# Variants of a minibinder against a bacterial DUF2891 protein

The target is a DUF2891 domain-containing protein from bacteria.

Target sequence: MPAVAESPQNDRRNAAMTPAPTLTPDIAARFAAVALGHVGREYPNKPGHVLAGPADARTPAALHPAFHGSYDWHSCVHGTWLLARVLRLFPDGPQAPAIRARLDAQLTPATVAGECAYFAAPTARGFERPYGWGWLLKLADALAALPERRWSEALAPLAAVIVRRFAEFLPVASYPVRVGTHFNTAFALRLAADYAEGAGDAGLTTLLHDTAVGWYGEDADCPAWGEPGGDDFLSSALIEAECMRRLLPPARFAPWFDRFLPGLAASRPATLFRPAGVTDRSDGKIAHLDGLNLSRAWCFCALAASLGPDDPRRPPLRAAAESHLAAGLPHVTGDYMGEHWLATFALLALEAGAETGARNVALGEAQDGGK

Starting binder: GKSPAEERKEFIRRFFEEVIEEMEEQVADMRENGYEAVAEALEEQLEKAKKYKAVLLESSDEDAFDAYLAYLASL

Computed backbone of the complex, before any changes:
Amino acid sequence: MPAVAESPQNDRRNAAMTPAPTLTPDIAARFAAVALGHVGREYPNKPGHVLAGPADARTPAALHPAFHGSYDWHSCVHGTWLLARVLRLFPDGPQAPAIRARLDAQLTPATVAGECAYFAAPTARGFERPYGWGWLLKLADALAALPERRWSEALAPLAAVIVRRFAEFLPVASYPVRVGTHFNTAFALRLAADYAEGAGDAGLTTLLHDTAVGWYGEDADCPAWGEPGGDDFLSSALIEAECMRRLLPPARFAPWFDRFLPGLAASRPATLFRPAGVTDRSDGKIAHLDGLNLSRAWCFCALAASLGPDDPRRPPLRAAAESHLAAGLPHVTGDYMGEHWLATFALLALEAGAETGARNVALGEAQDGGK
Amino acid sequence: GKSPAEERKEFIRRFFEEVIEEMEEQVADMRENGYEAVAEALEEQLEKAKKYKAVLLESSDEDAFDAYLAYLASL
Repeated sequence: MPAVAESPQNDRRNAAMTPAPTLTPDIAARFAAVALGHVGREYPNKPGHVLAGPADARTPAALHPAFHGSYDWHSCVHGTWLLARVLRLFPDGPQAPAIRARLDAQLTPATVAGECAYFAAPTARGFERPYGWGWLLKLADALAALPERRWSEALAPLAAVIVRRFAEFLPVASYPVRVGTHFNTAFALRLAADYAEGAGDAGLTTLLHDTAVGWYGEDADCPAWGEPGGDDFLSSALIEAECMRRLLPPARFAPWFDRFLPGLAASRPATLFRPAGVTDRSDGKIAHLDGLNLSRAWCFCALAASLGPDDPRRPPLRAAAESHLAAGLPHVTGDYMGEHWLATFALLALEAGAETGARNVALGEAQDGGK
Repeated sequence: GKSPAEERKEFIRRFFEEVIEEMEEQVADMRENGYEAVAEALEEQLEKAKKYKAVLLESSDEDAFDAYLAYLASL
């Protein structure tokens, strides 16, 4: 097996010098504290609003009563998702009272109705497509998993608007968008899939599946050597694979995955397995590469978990997950341009890592005790 | 053809028609699924859109844009 080139001495040295990061209550509390500091903070703000004229130069809170914090709409949405997820995992954790208070203030019939009204305007038809759409449904799914029903019930009408937007858009979108940024279509489908399953929405499930098969089903020999792009916070190759893993039955996914990325057992292409270097974290686009390392770690974990225990791809995928997480995790805080969004991707990566093994009993205990 | 003011009023009229139709559909869906509190909150915004559409329709072609801007400012 070519991937067995890694020696036991490398494994021992890595274990002794670089502790494997796990999702602990302390780490989750720190991520929640970061998101709590941002999701209610209206400024600075980069609205995606199309101005009809000077009278339409409204404040972020007037445009988006529920999701006006955290720099932009989609970051506010997924920061709120992080809060809901931490609350689910650690309902008695130190941040739980503050999370509940934030959700109560943010997700009400009035604020959600205001968001629905915003989406009703023809000038908002493409607002946050598809990245924010995916995150809104991911948030709705996370809220529905909480014992407190009032937040998911308040948000449900907006989730229904977004489902209709996907239903209108996907059939007429002849081509996927493969860039490693906000317009990536595989990421949006991947997030929406969690909502479709959790809600039992067979129509949405079928739509997502048929769209992914139509766009990606014949893909092979992915040119992953071209990664990373300088602005990437997603791996186009890995997120497409993770999207297909989530949406296809395992028997159909396996041969597709073999054709799509045939060099994984040999850690090829090398650029896919090497964490991205970040030279200037104060630049918002260069700082995306910290997010790339985290989102890659998430995908590596999820893909490795889908393989049998003796699959020769599993060791290199797990090693890549560990190296990318180690590269990205220290930088979740410290700079505003990353701080308002990186914790979400760190949580995705840490949670996916815990699911690939029984090495973190704290996650299992929190899930079992959360009922 | 039509003057620029006539074309602008017609564009704004269609804008209101589309907004109102979408909100009516949203309210109906919310009530069908039991989301009465959100439906009531959205109906308040729907009635505002209907009010300003009525103002638009009563306006001269030249004044129609002011009615549209007033609606946006009320949001």

Every structure and outcome here reflects how a predictive model sees the interface, and none is a laboratory measurement.

1. The starting binder is our first reference. Its A37, on helix 2, rests against the target's P109. If we can afford only mutants that improve binding, does A37→I qualify? It doesn't; predicted binding falls sharply, and we keep the reference. The mutant cannot be placed reliably on the target, so there are no new contacts to inspect. Perhaps the space beside the proline fits a methyl group but not a larger, branched side chain.

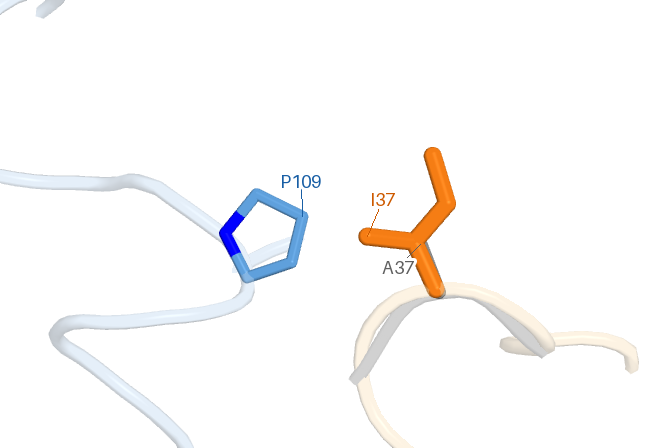
A37→I beside target P109, with the mutant overlaid on the reference pose, the old side chain in gray, the new one in orange and target residues in blue. In every panel, a dashed line is a polar contact in that particular model; some don't hold up in repeat predictions, and the text doesn't count them.

2. On the binder's helix 1, E22 lies against target A120 and forms salt bridges with R164 and R165, while D29 grazes target A160. Binder A41, on helix 2, brushes target P109, A110 and A113, and L69, on helix 3, meets target A55. Is a mutant with E22→L, D29→P, A41→V and L69→K a weaker or stronger partner? Much weaker, the prediction suggests, so none of these swaps is kept. No dependable pose emerges. Leucine cannot form salt bridges and proline tends to break helices, but we cannot single out a cause among four swaps.

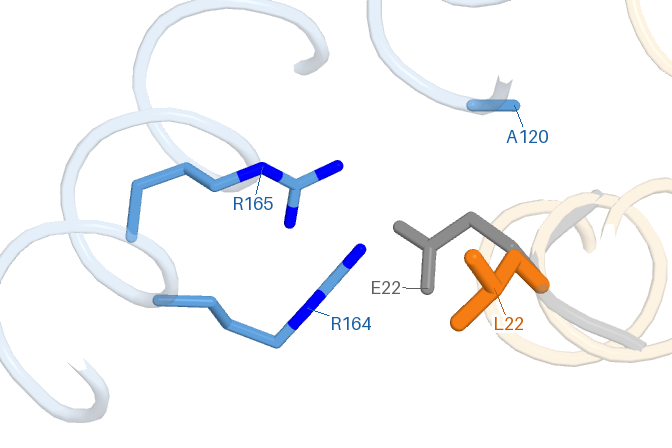
E22→L overlaid on the reference pose, with target A120, R164 and R165.

3. Binder F15, on helix 1, touches target A121 and P122. Further along, Q26 contacts target C116 and V161 and hydrogen-bonds to the C116 backbone. Binder V38, on helix 2, sits among target P109, A113 and P157, and F65, on helix 3, just reaches target A52. Do F15→W, Q26→M, V38→H and F65→Q together improve binding? Yes, by a large predicted margin, and this mutant becomes the reference. W15 keeps the same partners, and M26 spreads across target C116, F119, A120 and V161. H38 fits against target P109, V112, A154 and P157 and hydrogen-bonds to the A154 backbone. Q65 meets target P54, while binder L75 leaves target R58. Broader nonpolar packing and the histidine's hydrogen bond are plausible reasons, though the credit belongs to the set.

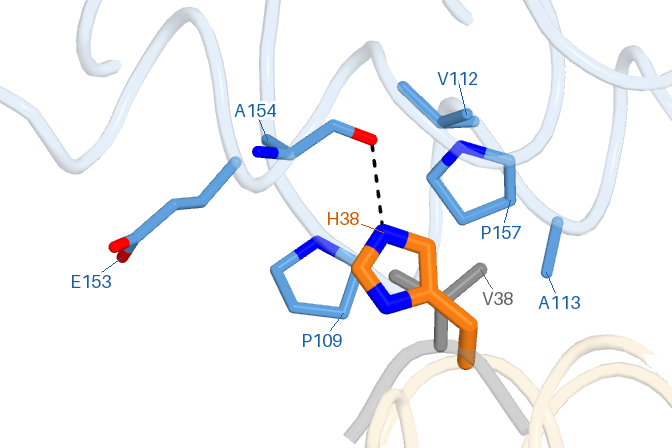
V38→H among target P109, V112, A113, E153, A154 and P157.

4. Binder L72, on helix 3, lies along the target loop that carries D56. What would you predict for target engagement after L72→Q? Probably no change, and the reference keeps its leucine. In the model, glutamine leans on target R58 and hydrogen-bonds to it. A bond that competes with water may be worth little more than the packing it replaces.

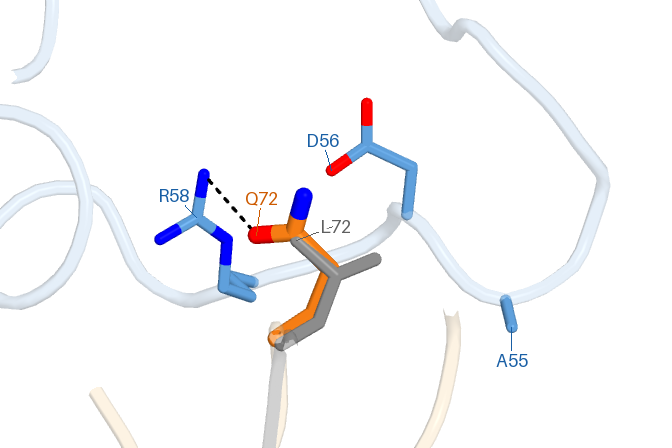
L72→Q with target A55, D56 and R58.

5. Binder V19, on helix 1, touches target A121. What is the likely effect of V19→W? A loss in predicted binding, so valine stays. Yet the tryptophan covers target A120, A121 and P122 and hydrogen-bonds to the A117 backbone, and binder L75 regains target R58. These added contacts do not explain the loss. Accommodating so large a ring may cost more than they return.

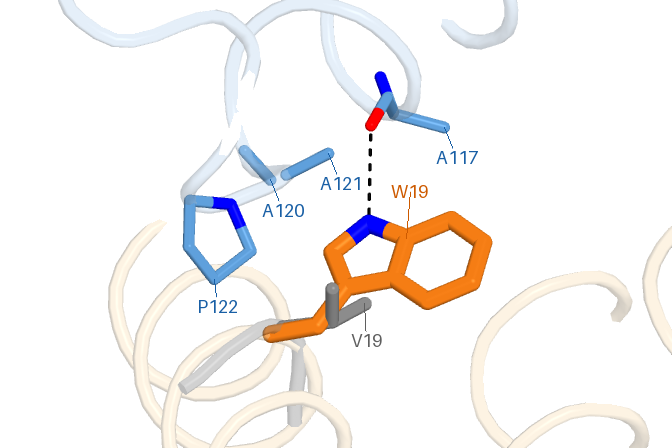
V19→W with target A117, A120, A121 and P122.

6. Binder F11, on helix 1, makes only glancing contact with target A52. Does F11→V make the binder hold the target better? No, it is predicted to bind far worse, and the reference stands. Valine finds no lasting target contact, the binder shifts, and its V19 comes away from target A121. The phenylalanine may brace the binder's own helices, which would let it shape an interface it scarcely joins.

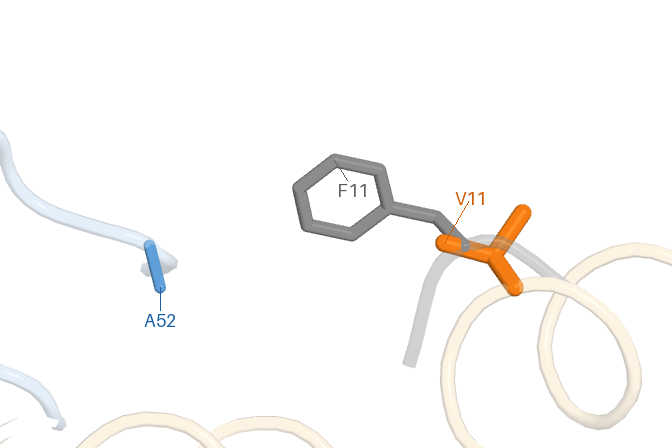
F11→V near target A52.

7. In the current reference, binder E22 rests on target A120 and forms salt bridges with R125, R164 and R165. Would E22→D earn a place in a budget reserved for better binders? It wouldn't; computed binding drops steeply, and glutamate stays. Aspartate retains target A120, R164 and R165, but target R125 now pairs with binder E18. Binder W15 and V19 both lose target A121, while V19 picks up target P122 and binder L72 picks up target A52. The charge is unchanged, so reach is the likely issue: a side chain one carbon shorter may pull helix 1 out of its preferred seat.

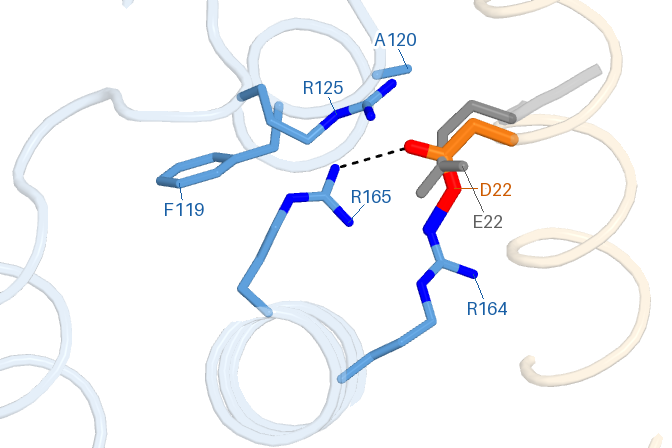
E22→D with target F119, A120, R125, R164 and R165.

8. Take the same binder glutamate, with its links to target A120 and the arginines. Does E22→Y give a weaker or stronger partner? Weaker, according to the model, so the reference is unchanged. Tyrosine lies against target A120 and R164 but forms no salt bridges. The penalty is smaller than with aspartate, which suggests that length and packing matter here as well as charge.

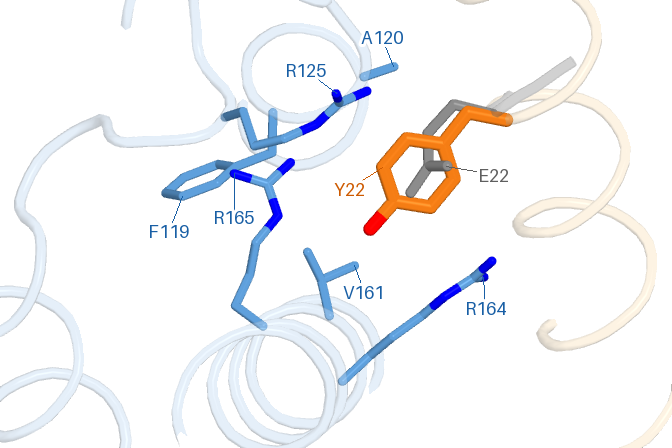
E22→Y with target F119, A120, R125, V161, R164 and R165.

9. Back on helix 3, binder L69 sits against target A55. Does L69→D improve binding? Yes, in the prediction, and this mutant becomes the reference. Aspartate still touches A55, while binder V19 adds target A120 and binder L75 recovers target R58. No new salt bridge appears, so the local contact does not explain the gain. A small charged side chain may suit a partly exposed position and let the binder settle more closely elsewhere.

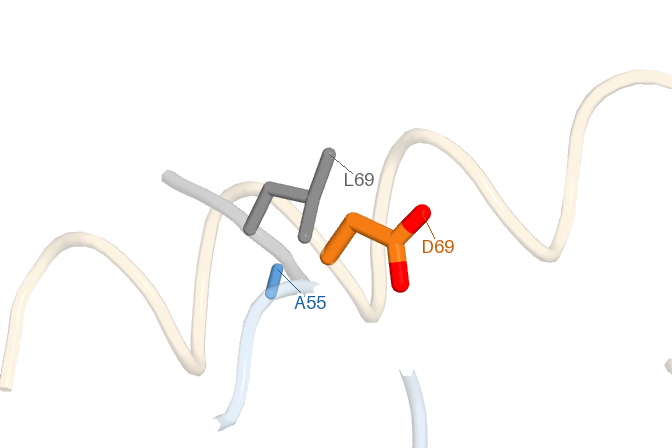
L69→D beside target A55.

10. Binder D29, on helix 1, only skims target A160. What consequence for engagement would you expect from D29→A? Weaker engagement is predicted, and aspartate is retained. Alanine has no consistent target partner, and binder V19 slips off target A120. So small a change in contacts offers little explanation, although the acid may supply longer-range attraction to the target's nearby arginines.

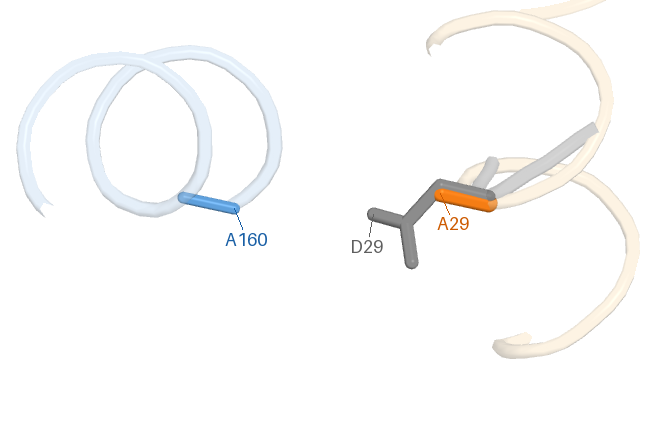
D29→A near target A160.

11. Binder E18, also on helix 1, leans on target P122. What is E18→G likely to do? It makes no real change to modelled binding, and we stay with the reference. Glycine only brushes target A120 and P122, binder D69 leaves target A55, and binder D29 gains a salt bridge with target R164. That bridge may offset the lost packing, or E18 may simply contribute little.

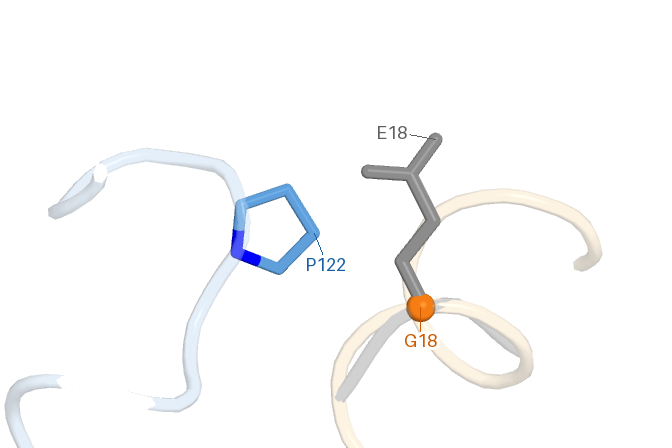
E18→G beside target P122.

12. Binder H38 nestles among target P109, V112, A154 and P157, with a hydrogen bond to the A154 backbone. Does H38→Y make for a better binder? No, predicted binding is much worse, so histidine stays. Tyrosine keeps those neighbors and adds target T108, but the hydrogen bond is gone. The site seems to reward a ring of histidine's size with a donor in just that place.

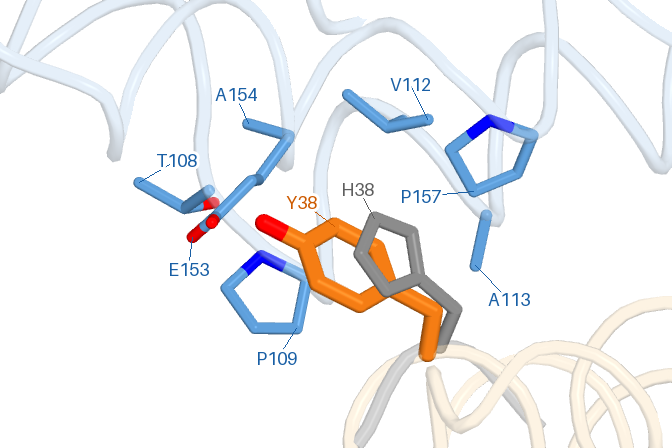
H38→Y among target T108, P109, V112, A113, E153, A154 and P157.

13. Binder V19 contacts target A120 and A121, and Y35, in the loop after helix 1, lies across target E153, A156 and P157. Binder D69 meets target A55, and the terminal L75 meets target R58. If we pay only for improvements, does a mutant with V19→A, Y35→N, D69→H and L75→I qualify? It doesn't; expected binding falls a long way, and the reference holds. The model finds no trustworthy placement. Shrinking residues 19 and 35 probably removes packing, and the favorable aspartate at 69 is gone too, but these effects cannot be separated.

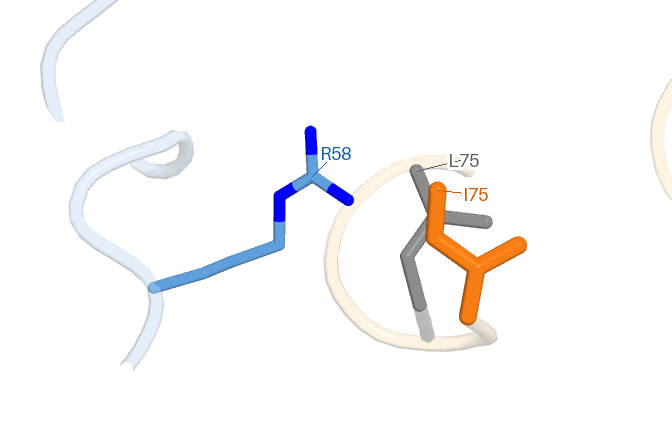
L75→I overlaid on the reference pose, beside target R58.

The best design overall is mutant 9, which carries F15→W, Q26→M, V38→H, F65→Q and L69→D. It is predicted to bind far better than the starting binder, and its interface is modelled with confidence.

Final binder: GKSPAEERKEFIRRWFEEVIEEMEEMVADMRENGYEAHAEALEEQLEKAKKYKAVLLESSDEDAQDAYDAYLASL

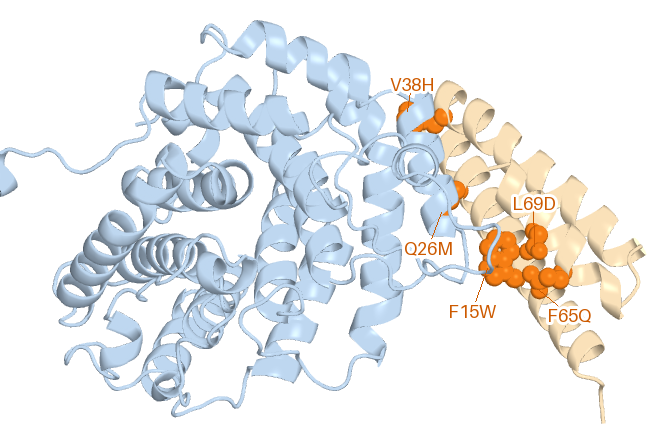
The whole final complex, with the target in pale blue, the binder in pale orange and the side chains that differ from the start as orange spheres.

So what does this target want from a binder? The predictions favor nonpolar side chains over the target surface from C116 to P122, supplied by binder W15, V19, M23, M26, M30 and L42. Beside them, they favor glutamate at binder position 22, with the length and charge to meet target R164 and R165. Around target P109 and P157, the preferred design has a tyrosine at 35, a small residue at 37 and a histidine at 38 that bonds to the target's A154 backbone. W15, M26, H38 and Q65 arrive together, so their individual shares of the gain are unknown.

At the margins, the predictions favor phenylalanine at binder position 11 and aspartate at 29 and 69, while tolerating glycine at 18 and glutamine at 72. They argue against extra bulk at 19 or 37, a shorter acid or an aromatic ring at 22, and tyrosine at 38. They also counsel against trimming a residue merely because it makes little contact with the target.